Side-chain swaps in a minibinder against Protochlamydia 8-oxo-dGTP diphosphatase

The target was 8-oxo-dGTP diphosphatase from Protochlamydia: MRKMSEFFKNRPNDFFSNLRVVICFIEYKDTILFLQRSKSLIAPLKWAIPGGKVEKEESNFAALKREIFEELALKIDNREKINLINNVFVRHAFADYELILYRWITYEKPAITLNSNEHVNFIWSPFLKILNLDLIEGQLEAFKLVYENDYSFIRDYGRQ

The starting design was a three-helix minibinder of 63 residues: MTREEVKELIKANFDPLPDLPKDEVVKMLQRALGPDSGFTKEDLEEIYDEAKEEYMEEYRERQ

Predicted complex (target, then binder):
Amino acid sequence: MRKMSEFFKNRPNDFFSNLRVVICFIEYKDTILFLQRSKSLIAPLKWAIPGGKVEKEESNFAALKREIFEELALKIDNREKINLINNVFVRHAFADYELILYRWITYEKPAITLNSNEHVNFIWSPFLKILNLDLIEGQLEAFKLVYENDYSFIRDYGRQ
Amino acid sequence: MTREEVKELIKANFDPLPDLPKDEVVKMLQRALGPDSGFTKEDLEEIYDEAKEEYMEEYRERQ
């Protein structure tokens, strides 16, 4: 059985990575947007929060805008609507990476146009049904970190 | 570490970071194993290719 991810609020002393990943919980009426990976990709058909790797000399927010546009054809032209919730440090197997967690509360449902080479489906999942999704490792914990302070019942999500 | 153990570590890394490029995975693995591991960079690149092939084949077998 493969190792689970370890999450740290503070950078561990032995953390050897400049790898940064941004993800954005795009929310509409208590649902969260998830994307389903193509079967041709590693981790085929798994579900993930939109986002991706921060490139060399790219800021976290620039990476977020680029990834959201590439994946969903959505333009982020108002930084004020997108909240940086937390930066956490993640260790899994031999990989150390920083995970930057954004939340975007929308008041009109965004029109989603998928990049069909990367994602084959999307869903707006209610909070209570997120456990029904076969998620990329670590993303359930990331969801808890973003939402646990607003909804205490989420703290125990997936403990069974 | 054995070659098979290294392969399993690479496969585990795919779970949270499926889009990480091969060269980045190999760099991180080199650092984690250290200079006395007995694996050259070229060894690790080969093990990566095997790990990816096995990972994807395991998926197809589950269908």

Every structure and binding outcome here was computed, and none was measured.

In the starting model, binder Leu9, Asn13, Val25, Met28 and Leu29 gathered around target Phe94. The end of helix 1 met target His92 and Glu137. In the following loop, binder Pro18 nestled among target Arg37, Ile42, Ala43 and Ile136, while binder Asp19 formed a salt bridge with that arginine. Helix 3 lay along the target from Leu41 to Leu45. Each round made swaps in the best design so far, the incumbent, and was judged against it.

Round 1. For the p.Ala12Arg + p.Tyr59Glu variant, the predicted strength of binding shrank sharply. Binder Ala12 in helix 1 had made a backbone hydrogen bond to target His92, and binder Tyr59 in helix 3 had rested on target Pro44 and Leu45. The variant could not be placed reliably, so crowding by the long arginine was only a possibility.

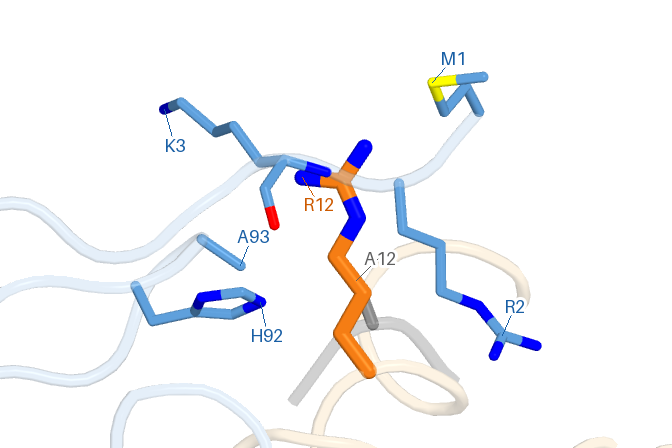
Here p.Ala12Arg is overlaid on the earlier pose near target His92 and Ala93, with the old side chain gray, the new one orange and target residues blue. In every panel, a dashed line is a polar contact in that particular model; the text goes by what most predictions agree on, which may be fewer bonds.

Round 2. With p.Leu9Phe + p.Leu20Ile in place, the target was predicted to be engaged far worse than by the incumbent. Binder Leu9 in helix 1 had touched target Phe94, and Leu20 in the binder's loop had touched target Leu19. Both swaps kept hydrophobic character, which suggested that shape mattered, but no trustworthy pose emerged to show where.

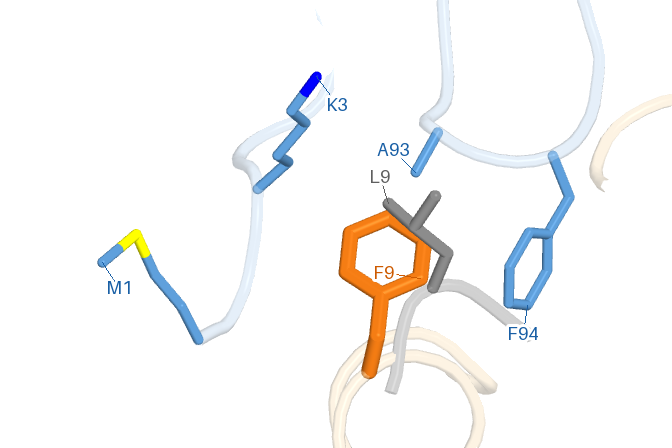
The p.Leu9Phe swap is shown beside target Ala93 and Phe94.

Round 3. When introduced into this binder, p.Arg31Asn + p.Glu58Lys severely impaired modelled binding. Binder Arg31 in helix 2 had leaned on target Phe16, whereas Glu58 in helix 3 had no lasting partner. Without a dependable pose, the contacts did not explain the loss.

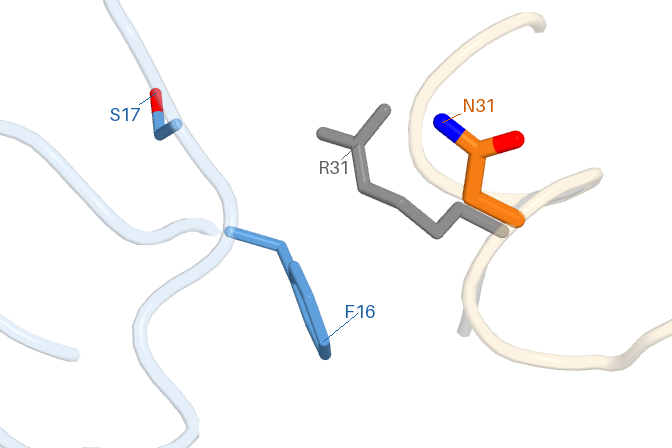
The p.Arg31Asn swap is overlaid on the earlier pose near target Phe16 and Ser17.

Round 4. With p.Arg31Lys + p.Ala32Glu introduced, predicted affinity fell steeply. Lysine preserved the binder's positive charge near target Phe16, but glutamate added a charge where binder Ala32 had grazed target Phe94. A carboxylate might have been costly beside that nonpolar ring, though the variant's placement was uncertain. The starting design remained the incumbent.

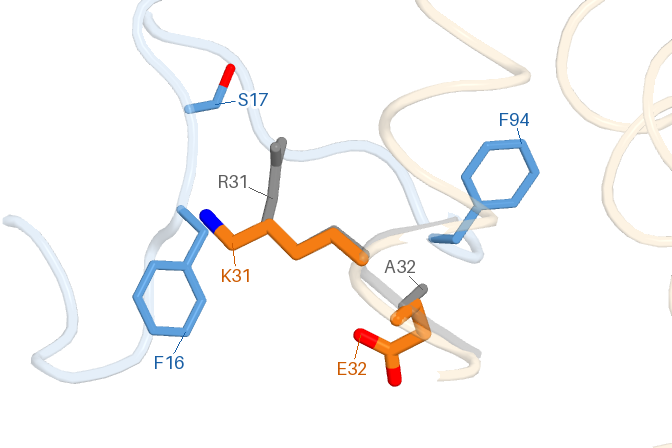
The p.Arg31Lys + p.Ala32Glu swaps are overlaid on the earlier pose near target Phe16 and Phe94.

Round 5. For p.Asp15Asn + p.Pro16Ala, the prediction was improved binding relative to the incumbent. At the end of helix 1, binder Asn15 kept the backbone hydrogen bond to target Glu137 but gave up packing against it, along with the salt bridge to target Arg2. Binder Ala16 sat against target His92 and Glu137 as proline had. The contacts did not explain the gain, though removing proline's ring may have relaxed the backbone. Both swaps were carried forward.

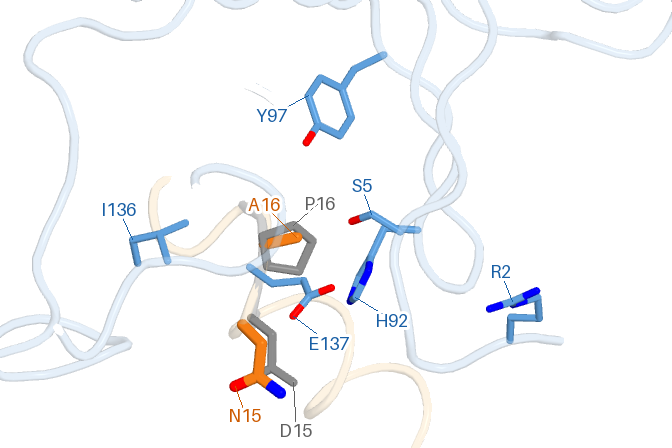
The p.Asp15Asn + p.Pro16Ala swaps appear with target Arg2, His92 and Glu137.

Round 6. The p.Ala16Asn + p.Ala32Ile variant was expected to bind much less strongly. Binder Asn16 hydrogen-bonded to target Ser5 and His92 but no longer lay against Glu137, while binder Ile32 pressed on target Phe94. Burying a polar group costs it its water, which may be why new hydrogen bonds were not enough, but either swap could have been responsible.

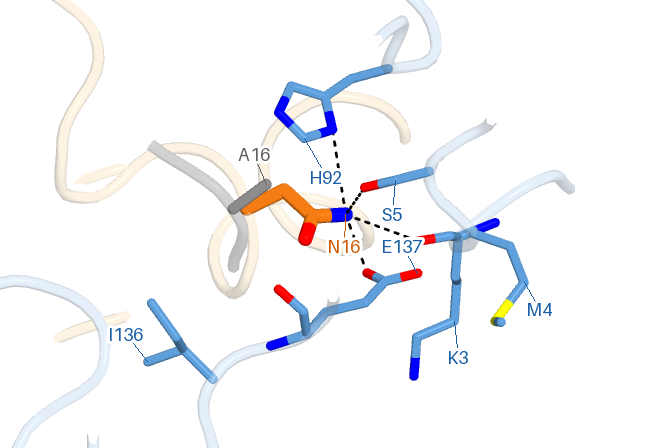
The p.Ala16Asn swap is shown among target Ser5, His92 and Glu137.

Round 7. For the p.Ala16Val + p.Lys52Glu variant, computed binding strength shrank. Binder Val16 kept alanine's partners and also reached target Tyr97. In helix 3, binder Glu52 still met target Ile42, although binder Met56 lost its contact there. Valine's branched side chain may have fitted the helix end poorly.

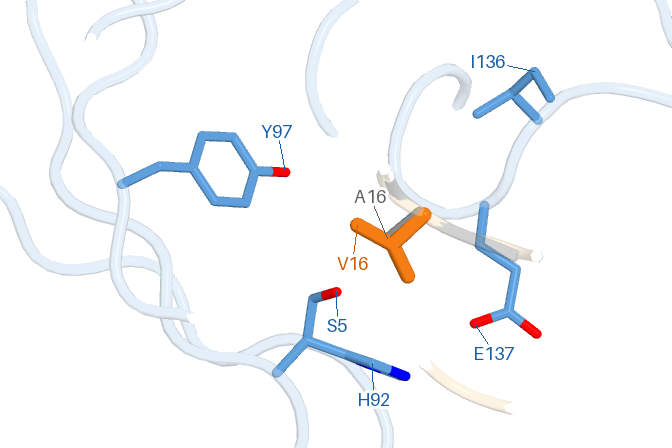
The p.Ala16Val swap appears with target His92, Tyr97 and Glu137.

Round 8. With p.Arg31Ser + p.Lys52Glu in place, the target was predicted to be engaged about as well as by the incumbent. Binder Ser31 let go of target Phe16, and binder Glu52 again rested on target Ile42. The tolerated charge reversal pointed to Val16 as the likelier liability in the previous round. Neither swap was kept.

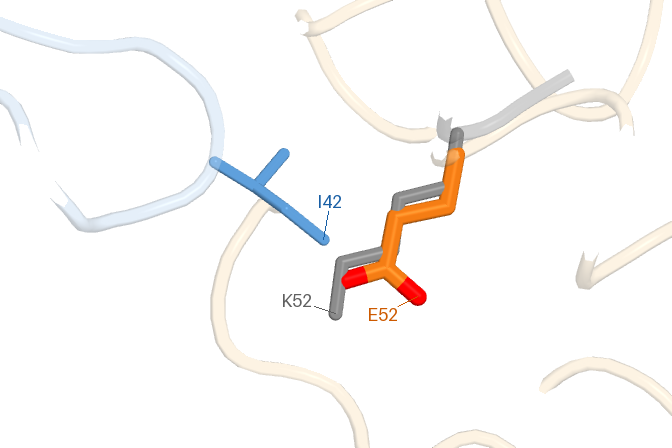
The p.Lys52Glu swap is shown beside target Ile42.

Round 9. When introduced into this binder, p.Asn15Asp + p.Glu24Leu had essentially no effect on predicted binding. Binder Asp15 regained its salt bridge to target Arg2, and Leu24 in helix 2 settled against target Lys53, which glutamate had only brushed in the incumbent. This hinted that Ala16 had mattered more than Asn15 in round 5, although Leu24 clouded the comparison. The incumbent stayed.

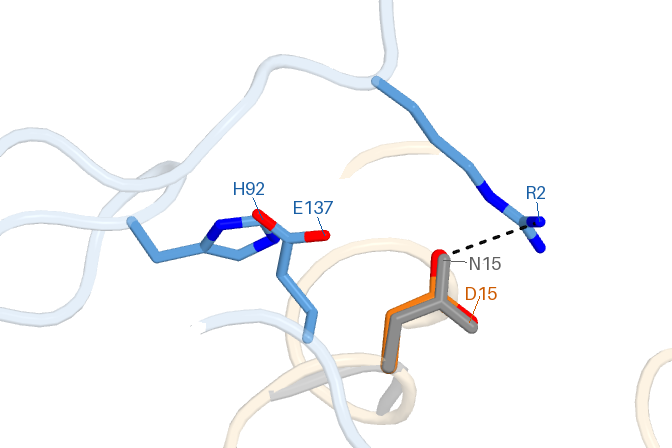
The p.Asn15Asp swap appears with target Arg2, His92 and Glu137.

Round 10. With p.Ala12Ser + p.Pro21Ser introduced, modelled affinity rose. Binder Ser12 kept its backbone bond to target His92 and added hydrogen bonds to that histidine and to the backbone of target Arg2. In the binder's loop, Ser21 skimmed target Lys53, and Leu20 eased away from target Leu19. A small hydroxyl finding nearby polar partners was a plausible explanation, though it was not tested alone. Both swaps were carried forward.

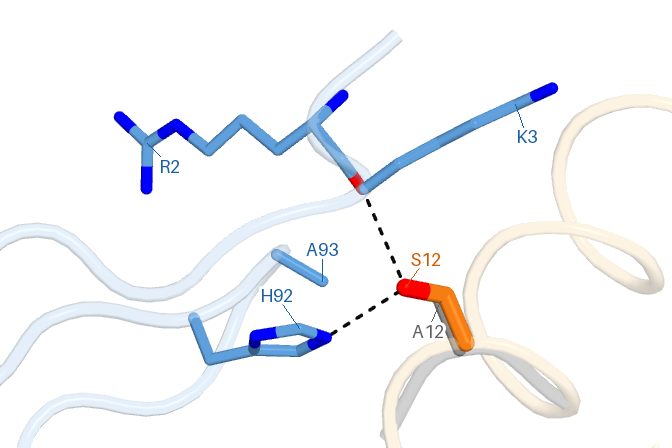
The p.Ala12Ser swap is shown with target Arg2 and His92.

Round 11. For p.Glu24Asp + p.Tyr55Ala, the prediction was greatly weakened binding. Binder Asp24 kept the incumbent's salt bridge to target Lys53 and also touched Leu19. In helix 3, binder Ala55 lost the tyrosine's hold on target Ile42 and Ala43. Binder Ser12 also lost its bonds to target His92, as binder Asn13 shifted there from target Phe94. Uncovering a hydrophobic patch seemed a likely contributor.

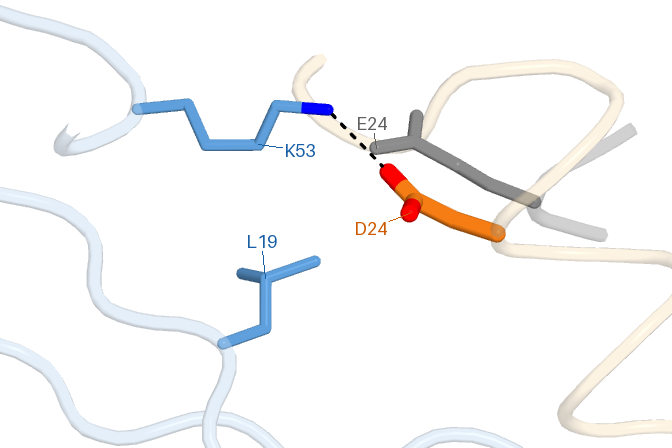
The p.Glu24Asp swap appears beside target Leu19 and Lys53.

Round 12. The p.Glu5Asp + p.Met56Ala variant was expected to bind about as strongly as the incumbent. Binder position 5 lost only a glancing contact with target Met1. Binder Ala56 no longer reached target Leu41 and Pro44, suggesting that this part of the helix 3 packing was dispensable. Neither swap was kept.

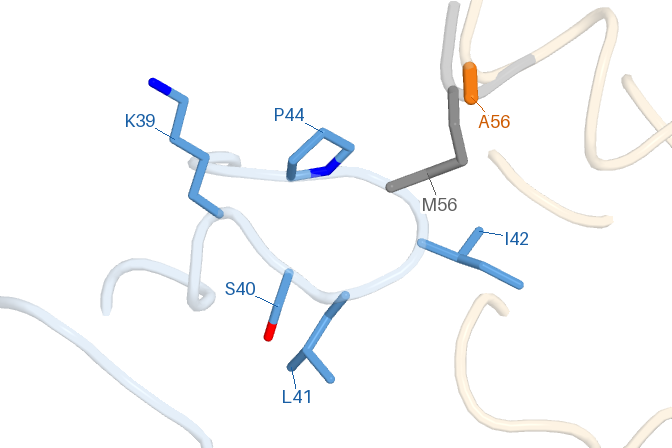
The p.Met56Ala swap is shown near target Leu41, Ile42 and Pro44.

Round 13. For the p.Pro18Phe + p.Leu29Tyr variant, predicted binding strength shrank drastically. Binder Phe18 left proline's niche for target Val21 and Tyr97. Binder Tyr29 still touched target Phe94, but binder Asn13, Val25 and Met28 all lost it. One or both larger rings apparently forced the interface to rearrange.

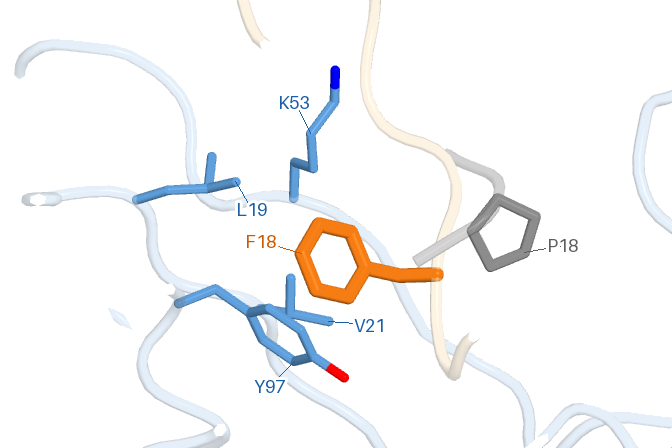
The p.Pro18Phe swap appears near target Val21 and Tyr97, with the old binder overlaid on the new pose.

Round 14. With p.Met28Gln + p.Ala32Phe in place, the target was engaged worse in the model than by the incumbent. In helix 2, binder Gln28 stayed against target Phe94 and Ala95 and hydrogen-bonded to target Ser17 and the Asp96 backbone. Binder Phe32 also met target Phe94. Polarity or bulk around that ring may have outweighed the added contacts.

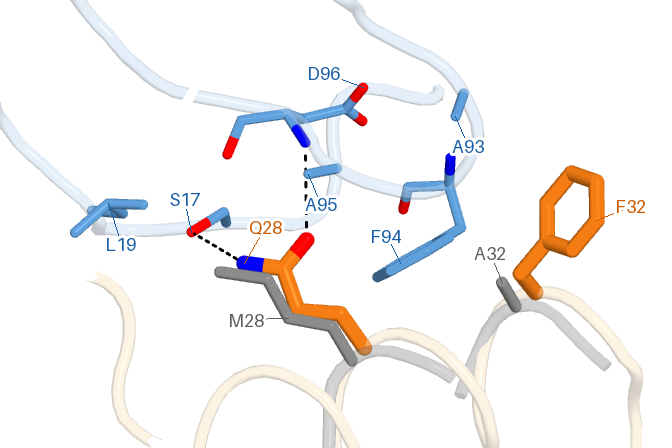
The p.Met28Gln + p.Ala32Phe swaps are shown with target Ser17, Phe94, Ala95 and Asp96.

Round 15. When introduced into this binder, p.Leu20Gln + p.Arg31Ile greatly impaired predicted binding. Binder Gln20, like the leucine, only grazed target Leu19 and Lys53. Binder Ile31 lost arginine's packing against target Phe16 and its hydrogen bond to that backbone. Since serine had been tolerated at 31, a polar residue unsettling the binder's loop was also a reasonable suspect.

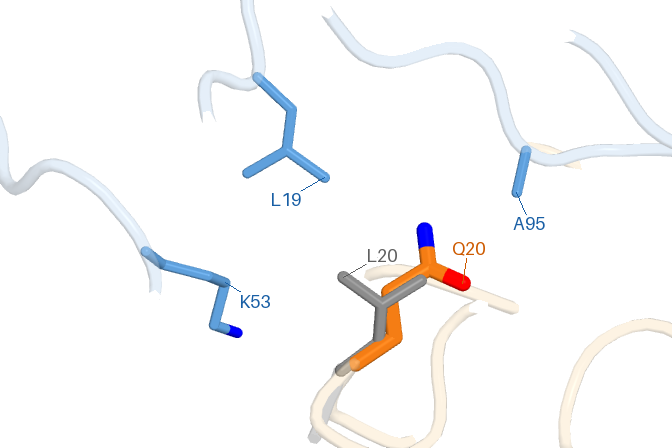
The p.Leu20Gln swap appears with target Leu19, Lys53 and Ala95.

Round 16. With p.Asn13Leu + p.Tyr59Glu introduced, computed affinity rose. Binder Leu13 in helix 1 covered target Ala95 as well as Phe94, plausibly suiting that nonpolar surface better than an amide. Binder Glu59 kept target Pro44 but lost Leu45. Nearby, binder Arg62 gained a salt bridge to target Asp134 while approaching the like charge of target Lys46. Neither swap could take sole credit, and both were kept.

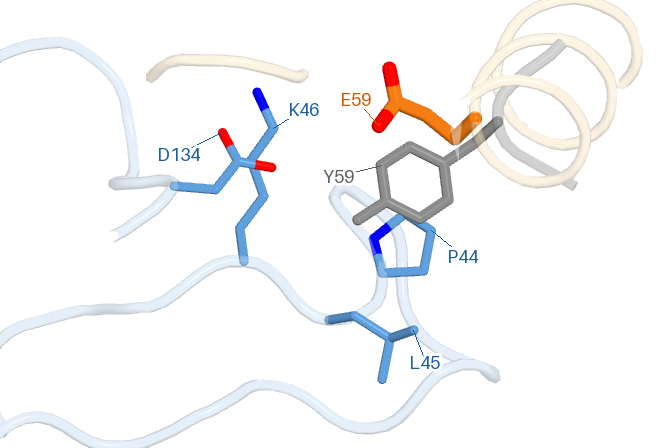
The p.Tyr59Glu swap is shown with target Pro44, Leu45, Lys46 and Asp134.

The best design overall carried p.Ala12Ser + p.Asn13Leu + p.Asp15Asn + p.Pro16Ala + p.Pro21Ser + p.Tyr59Glu. Its interface was modelled with confidence, and it was predicted to bind far better than the start: MTREEVKELIKSLFNALPDLSKDEVVKMLQRALGPDSGFTKEDLEEIYDEAKEEYMEEERERQ

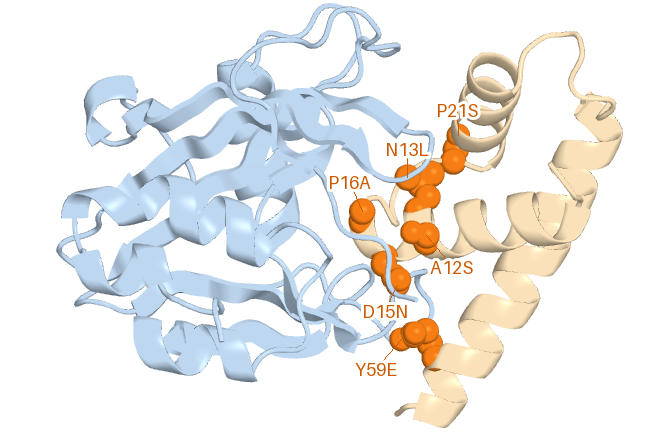
The final complex is shown with the target pale blue, the binder pale orange and side chains that differ from the start as orange spheres.

The predictions favored an aliphatic cradle for target Phe94, built from binder Leu9, Ile10, Leu13, Val25, Met28 and Leu29. Near target His92 they favored small binder residues, serine at 12 and alanine at 16, with position 15 bonded through its backbone to target Glu137. Every incumbent also kept compact Pro18 and aromatic Tyr55 against target Ile42 and Ala43, and hydrophobic Leu20 in the loop. Binder Asp19 paired with target Arg37 but was never varied. Binder positions 52 and 56 looked more forgiving.

Because swaps came in pairs, the warnings were inferences. The predictions disfavored designs with new aromatic bulk or polar groups around target Phe94, larger side chains at binder 16 or 18, or a trimmed Tyr55. Extra hydrogen bonds were no guarantee of a better prediction, and the favored designs combined them with small side chains and an intact hydrophobic fit.